Client: The target is the bromodomain of human BAZ1A: GGVHELSAFEQLVVELVRHDDSWPFLKLVSKIQVPDYYDIIKKPIALNIIREKVNKCEYKLASEFIDDIELMFSNCFEYNPRNTSEAKAGTRLQAFFHIQAQKL

The starting antibody Fv is: VH: QVQLQESGPGLVKPSQTLSLTCTVSGGSIDSGYSWHWIRQHPGKGLEWIGSIYYSGRTDYNPSLKSLVTISADTSKNQFSLKLSSVTAADTAVYYCARGPYTTDWHYYMDVWGQGTTVTVSS VL: DIQMTQSPSSVSASVGDRVTITCKASQSISSYVAWYQQKPGKAPEPLIYDASYLYSGVPSRFSGSGSGTDFTLTISSLQPEDFATYYCQQANSFPLTFGQGTKLEIK

Predicted starting complex, target first:
Amino acid sequence: GGVHELSAFEQLVVELVRHDDSWPFLKLVSKIQVPDYYDIIKKPIALNIIREKVNKCEYKLASEFIDDIELMFSNCFEYNPRNTSEAKAGTRLQAFFHIQAQKL
Amino acid sequence: QVQLQESGPGLVKPSQTLSLTCTVSGGSIDSGYSWHWIRQHPGKGLEWIGSIYYSGRTDYNPSLKSLVTISADTSKNQFSLKLSSVTAADTAVYYCARGPYTTDWHYYMDVWGQGTTVTVSS
Amino acid sequence: DIQMTQSPSSVSASVGDRVTITCKASQSISSYVAWYQQKPGKAPEPLIYDASYLYSGVPSRFSGSGSGTDFTLTISSLQPEDFATYYCQQANSFPLTFGQGTKLEIK
């Protein structure tokens, strides 16, 4: 999109990063610390990667940006059991994201 | 924009297998979403058949579980429904749909296909 | 399975009227309700998720409320394009289930 749309993507990513529940999503999961993660999760993504893609103008459509953020949450839910701190954080941050995404 | 389109035969004989395909455009089936089949019976409203997730996992309506298979073909950007041993009760409009994926199974259908009419008749 | 019971089955109303449609769940489902609008010959279209949140592009005259077992969809000032059938859907547990629909007709 245009400059206005890219600014909106950046603003939304900043809001997600600032949210208390962003901690599982800030950067990619370490293969060394979590060896089986990449056996289960085939399309890893994190907020730092999404922010970099915004800065490089890699998103042509708002739907592409939204899809990356949804994938980030879906990976969290696929890997982590529902009672874990990660899954609970993901549920709250996803709800916050759904509200913020209406502004796009 | 993501769009969904159902395809398959409109007429199926009793005891045969109903096969339908949903083609996804404007988005990818392996994006982190859930993909659903829902049908609408004449005069009865909407019934969820089952779901396939971006990861390949499935959930089926228990009332149909032994008869239904949902699968995906990521290379064609499609997901499919097979319903075996059909009867006249399976006559319906069949929809594919998409929704966000979540840990608590709170699936809301945010995009629907146009629907395809299937009649089960001898 | 959780049964969703809509009332009324049909309603006749005039343009400009306020219309309320209710949906009752057979057990508590928190706020996990969506609403859909379906015009004849067309697929359902999403209106509301999580009881009260409007999808982008849905007119502000639509609103949803409720929690637990009792949910409402309200159209504050009926427009000609709002004559349709409305369905609620619970998303609390599998199997996902829908209400039987409410047909909104011109008086």
């Amino acid at each position: 999109g245009g400059v206005h749309e890219l600014s909106a993507f950046e603003q939304l990513v900043v809001e997600l990063v600032r949210h208390d529940d962003s901690w599982p999503f800030l950067k990619l999961v370490s293969k060394i610390q979590v060896p089986d993660y990449y056996d289960i999760i085939k399309k890893p993504i994190a907020l730092n990667i999404i922010r970099e893609k915004v800065n490089k103008c890699e998103y042509k459509l708002a739907s592409e940006f939204i899809d990356d953020i949804e994938l980030m949450f879906s990976n969290c839910f696929e890997y982590n059991p529902r009672n874990t701190s990660e899954a609970k954080a993901g549920t709250r941050l996803q709800a916050f994201f759904h509200i913020q995404a209406q502004k796009l | 924009q993501v769009q969904l389109q159902e395809s398959g035969p409109g007429l199926v004989k009793p005891s045969q297998t109903l096969s339908l395909t949903c083609t996804v455009s404007g988005g990818s089936i392996d994006s982190g979403y859930s993909w659903h089949w829902i049908r609408q019976h004449p005069g009865k409203g909407l019934e969820w058949i089952g779901s396939i997730y971006y990861s390949g996992r499935t959930d089926y309506n228990p009332s149909l579980k032994s008869l239904v298979t949902i699968s995906a073909d990521t290379s064609k950007n499609q997901f499919s429904l097979k319903l075996s041993s059909v009867t006249a009760a399976d006559t319906a409009v069949y929809y594919c749909a998409r929704g966000p994926y979540t840990t608590d199974w709170h699936y809301y259908m945010d995009v629907w296909g146009q629907g395809t009419t299937v009649t089960v008749s001898s | 399975d959780i049964q969703m019971t809509q009332s009324p089955s049909s309603v006749s109303a005039s343009v400009g009227d306020r219309v309320t449609i209710t949906c009752k769940a057979s057990q508590s489902i928190s706020s996990y309700v969506a609403w859909y609008q379906q015009k004849p010959g067309k697929a359902p279209e999403p209106l509301i998720y999580d009881a009260s949140y409007l999808y982008s592009g849905v007119p502000s005259r639509f609103s949803g409320s409720g929690s637990g077992t009792d949910f409402t969809l309200t159209i504050s000032s009926l427009q000609p394009e709002d004559f349709a059938t409305y369905y609620c859907q619970q998303a609390n547990s599998f199997p996902l289930t829908f209400g039987q629909g409410t047909k909104l007709e011109i008086k």

How does it sit, numbering each chain sequentially?

Consultant: All structures and binding outcomes here are computed, not measured. The heavy chain covers a mostly helical surface, with Tyr54 against target Leu71 and Ser74, and Tyr101 against target Ser74 and Phe77. Heavy Asp30 and Arg57 form salt bridges with target Lys43 and Glu78, respectively. The light chain's CDR-L2 meets target Ile99 and Gln102.

Client: Were it to carry heavy p.Thr103Ser and light p.Ser31Tyr, how would it fare?

Consultant: Likely far worse than the start. Heavy Thr103, in CDR-H3, rests against target Phe77 and Arg82, with a backbone hydrogen bond to the latter. Light Ser31 has no stable contact. The variant cannot be placed reliably, leaving the cause unclear.

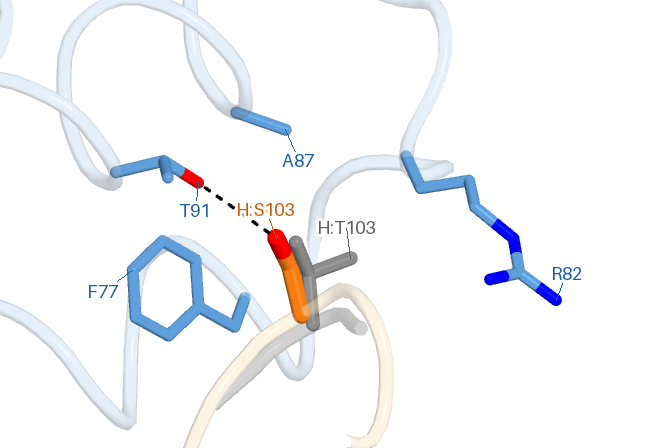
Heavy p.Thr103Ser, old side chain gray and new orange, with target Phe77, Arg82, Ala87 and Thr91 in blue. Dashes in these pictures mark polar contacts in a single prediction; the discussion ignores those that don't recur across predictions.

Client: Is binding enhanced by heavy p.Ser28Arg with heavy p.Thr103Ser?

Consultant: No, the prediction is that it is probably diminished. Heavy Arg28 only grazes target Asp67, where serine made no lasting contact. Heavy Ser103 keeps target Phe77 but trades Arg82 for a hydrogen bond to Thr91. Either change could be responsible.

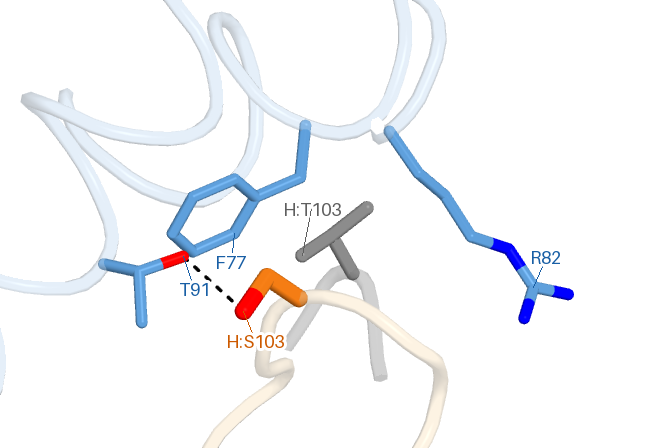
Heavy p.Thr103Ser with target Phe77, Arg82 and Thr91.

Client: Would heavy p.Thr103Ala bind more weakly or more strongly?

Consultant: More strongly, the prediction says, making this the current lead. Alanine stays against target Phe77 and gives up Arg82. A small, unbranched side chain may fit here more easily than threonine.

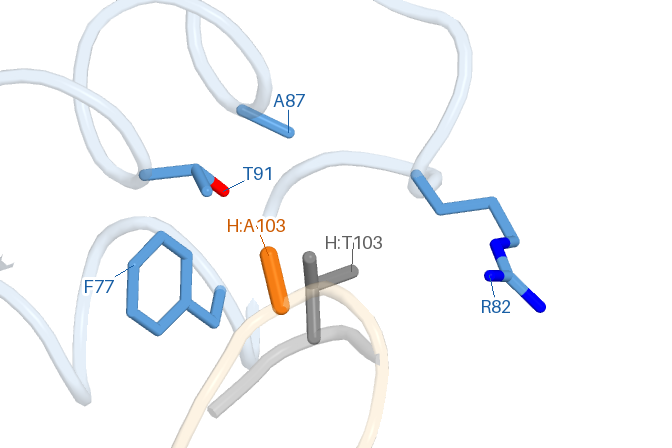
Heavy p.Thr103Ala with target Phe77, Arg82, Ala87 and Thr91.

Client: Do heavy p.Ala103Ser and heavy p.His106Arg bring stronger binding?

Consultant: No, predicted binding roughly matches the current lead, which stays. Serine retains target Phe77 and adds a hydrogen bond to Thr91, which heavy Arg106 also brushes, unlike the histidine. That bond may merely repay the cost of displacing water.

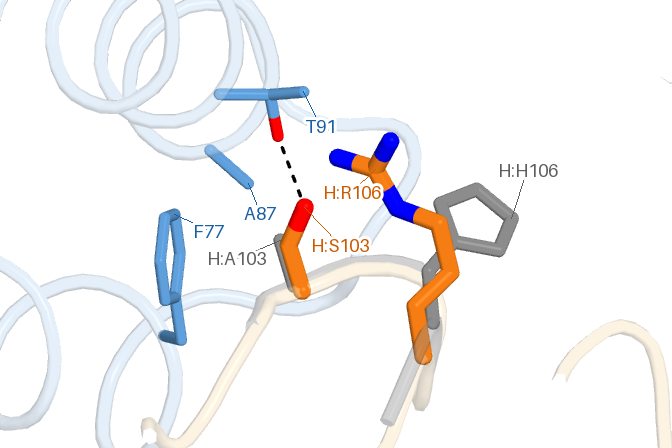
Heavy p.Ala103Ser and p.His106Arg with target Phe77, Ala87 and Thr91.

Client: What happens if we go with heavy p.Ala103Ser and light p.Tyr32Trp?

Consultant: Predicted binding improves, and both changes enter the current lead. Serine again adds the bond to target Thr91 while keeping Phe77. Neither aromatic residue at light 32, in CDR-L1, steadily touches the target. The larger ring might support neighbouring loops, but its effect is not isolated.

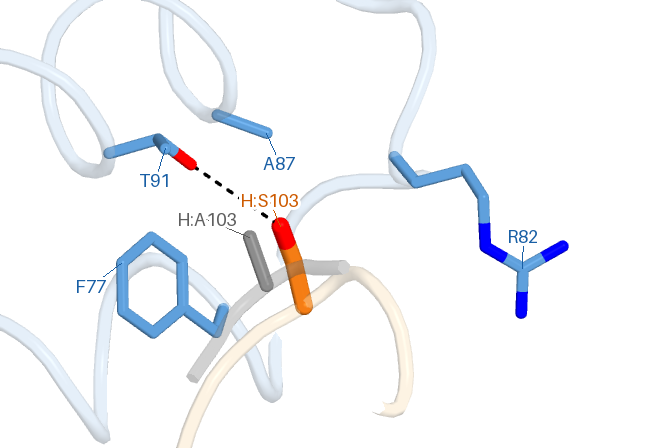
Heavy p.Ala103Ser with target Phe77, Arg82, Ala87 and Thr91.

Client: How would heavy p.Tyr54Leu fare against that lead?

Consultant: It is expected to be far worse. This CDR-H2 tyrosine lies against target Leu71 and Ser74, hydrogen bonding to Asn75 and to the backbone of Ser74 and Asn75. With leucine, no dependable binding arrangement emerges, plausibly because both ring and hydroxyl are gone.

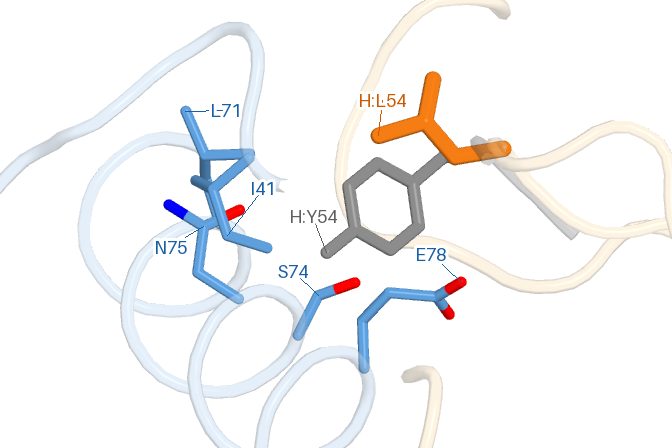
Heavy p.Tyr54Leu with target Leu71, Ser74, Asn75 and Glu78.

Client: Is binding enhanced by heavy p.Trp105Phe with light p.Trp32Tyr and p.Asp50Ser?

Consultant: No, computed binding is essentially unaltered, so the current lead stands. The smaller phenylalanine loses tryptophan's packing against target Arg82, and heavy Tyr101 stops packing against target Glu78. Neither light position engages the target before or after. The lost contacts may be dispensable, or opposing effects may cancel.

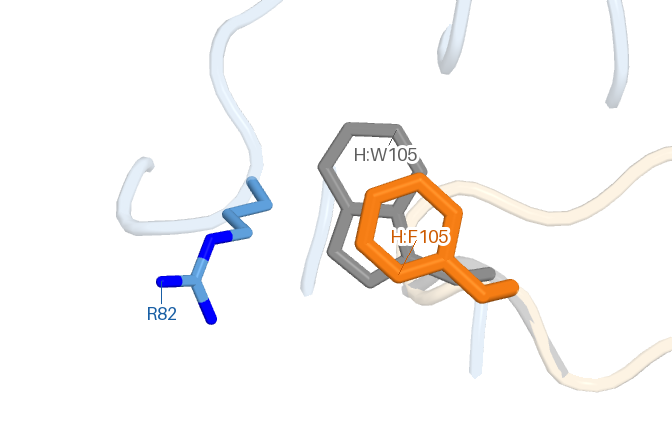
Heavy p.Trp105Phe with target Arg82.

Client: Would light p.Trp32Tyr, p.Val33Leu and p.Ala34Asn together make binding weaker or stronger?

Consultant: Much weaker, by prediction. None of the original residues holds the target, yet the variant finds no convincing placement. Larger side chains at light 33 and 34 might disturb the packing beneath the loops.

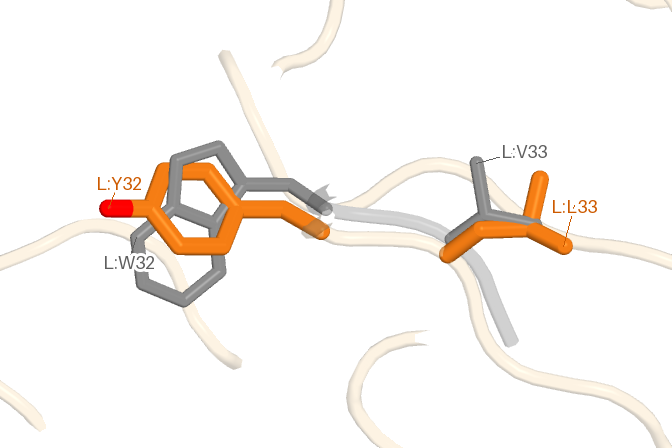
Light p.Trp32Tyr and p.Val33Leu, with no target residue close enough to draw.

Client: Do light p.Trp32Tyr and p.Tyr55Gln bring about stronger binding?

Consultant: No, modelled binding weakens sharply. Light Tyr55 only skims target Gln102, and light Trp32 has no steady contact. The variant's position is uncertain, and so little direct contact does not explain so large a loss.

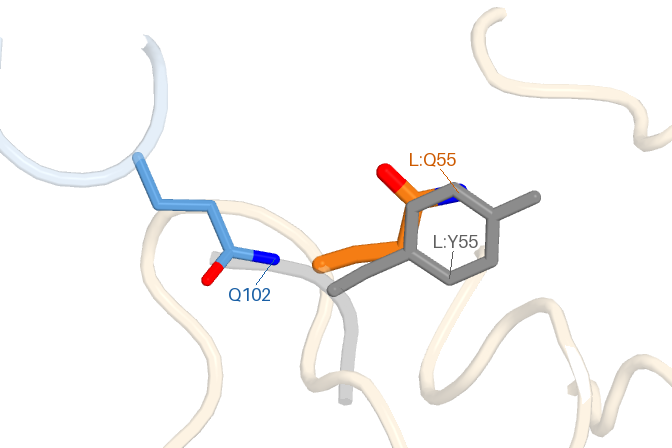
Light p.Tyr55Gln with target Gln102.

Client: What happens with heavy p.Ser103Gly and light p.Trp32Tyr?

Consultant: Predicted binding gets weaker. Glycine loses the hydrogen bond to target Thr91 and only grazes Phe77, Arg82 and Thr91, while light 32 stays uninvolved. New backbone hydrogen bonds, heavy Asp30 to target Lys43 and heavy Asp104 to target Arg82, do not compensate. Heavy 103 may need a side chain, though the light change could also contribute.

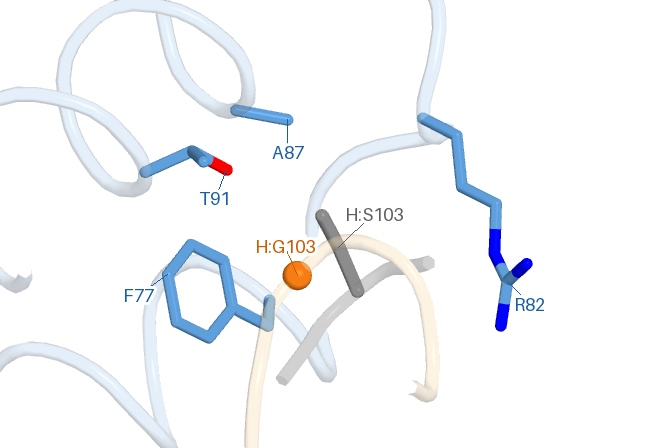
Heavy p.Ser103Gly with target Phe77, Arg82, Ala87 and Thr91.

Client: Were the current lead to carry light p.Asp50Ser alone, how would it fare?

Consultant: Likely slightly better, and this becomes the current lead. Neither residue at this CDR-L2 position contacts the target steadily. Removing a negative charge might help indirectly, but the contacts offer no explanation.

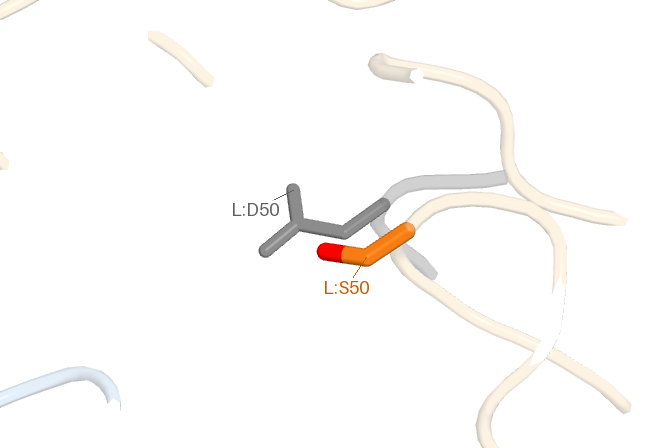
Light p.Asp50Ser, with no target residue close enough to draw.

Client: Is binding enhanced by heavy p.Ser31Tyr and p.Tyr33His?

Consultant: No, it is predicted to diminish. Where serine brushed target Asp67, heavy Tyr31 presses against target Lys43, Asp67, Asp68 and Leu71 and hydrogen bonds to Asp68. But heavy His33 loses tyrosine's bond to target Asp67 and its packing against Asp67 and Glu70.

The antibody also shifts. Heavy Asp30 gains packing against target Lys43, heavy Tyr101 leaves target Ser74 and Phe77 for Asp67, and heavy Pro100 leaves target His98. The new contacts seem not to repay those lost.

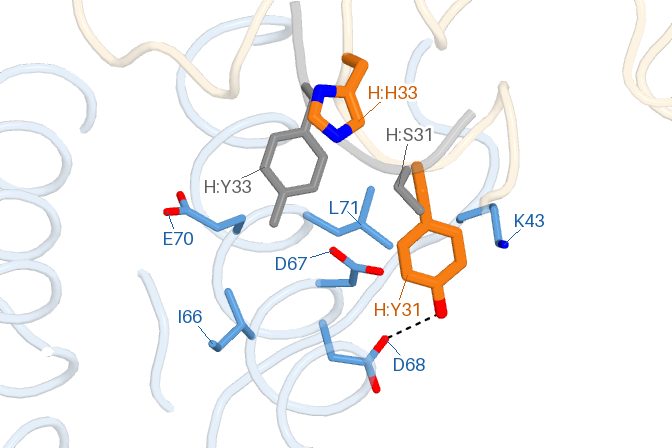
Heavy p.Ser31Tyr and p.Tyr33His with target Lys43, Asp67, Asp68, Glu70 and Leu71.

Client: Would heavy p.His106Arg with light p.Trp32Tyr bind more weakly or more strongly?

Consultant: Far more weakly, by prediction. Neither replaced residue has a lasting target contact, and the variant has no trustworthy placement, so contacts cannot say why. The same arginine appeared in an earlier neutral variant, which cautions against blaming it alone.

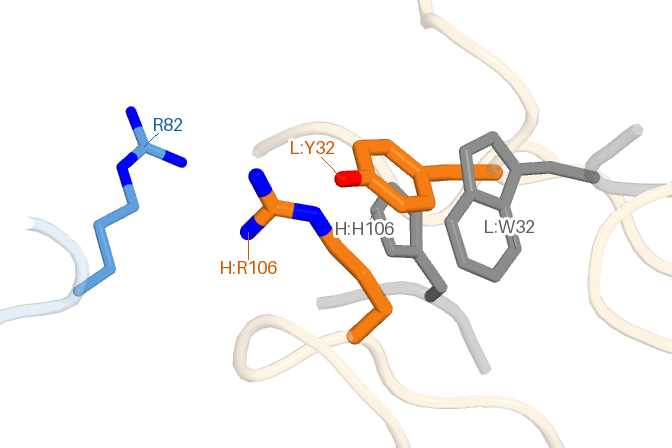
Heavy p.His106Arg and light p.Trp32Tyr with target Arg82.

Client: Do light p.Ser31Arg and p.Trp32Tyr strengthen binding?

Consultant: No, computed binding weakens. Neither position steadily meets the target before or after. Heavy Asp30 gains a backbone hydrogen bond to target Lys43 and heavy Ser31 settles against target Asp67, gains that leave the decline unexplained.

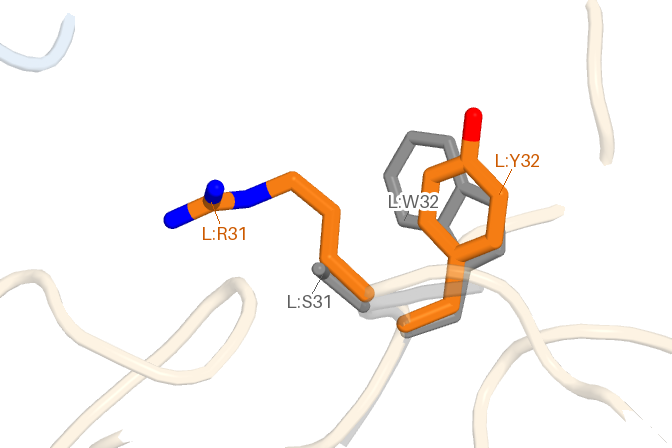
Light p.Ser31Arg and p.Trp32Tyr, with no target residue close enough to draw.

Client: Which design comes out best overall?

Consultant: The one carrying heavy p.Thr103Ser with light p.Tyr32Trp and p.Asp50Ser. It is predicted to bind far better than the start, with moderate confidence in its interface. Its sequence is: VH: QVQLQESGPGLVKPSQTLSLTCTVSGGSIDSGYSWHWIRQHPGKGLEWIGSIYYSGRTDYNPSLKSLVTISADTSKNQFSLKLSSVTAADTAVYYCARGPYTSDWHYYMDVWGQGTTVTVSS VL: DIQMTQSPSSVSASVGDRVTITCKASQSISSWVAWYQQKPGKAPEPLIYSASYLYSGVPSRFSGSGSGTDFTLTISSLQPEDFATYYCQQANSFPLTFGQGTKLEIK

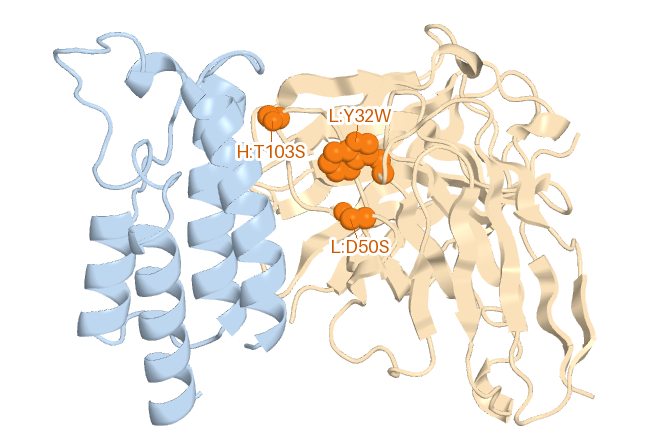
The final complex, target pale blue and binder pale orange, with side chains that differ from the start as orange spheres.

Client: What does this target want from a binder?

Consultant: The predictions favor tyrosines that both pack and hydrogen bond: heavy Tyr33 at target Asp67 and Glu70, heavy Tyr54 at target Leu71, Ser74 and Asn75, and heavy Tyr101 at target Phe77 and Glu78. Heavy Asp30 and Arg57 supply charges opposite to target Lys43 and Glu78. At the other end, heavy Pro100 meets target His98, light Tyr53 meets target Ile99, and light Tyr49 and Leu54 hydrogen bond to target Gln102.

They also favor a small side chain, alanine or serine, at heavy 103 beside target Phe77, though serine's showing depends on its accompanying changes. Away from direct contact, they lean toward serine at light 50 and tryptophan at light 32. That tryptophan is never changed alone, but all except one of the variants removing it fare worse. They argue against leucine at heavy 54 and, less certainly because changes come together, against glycine at heavy 103 or replacing heavy Tyr33 or light Val33, Ala34 and Tyr55.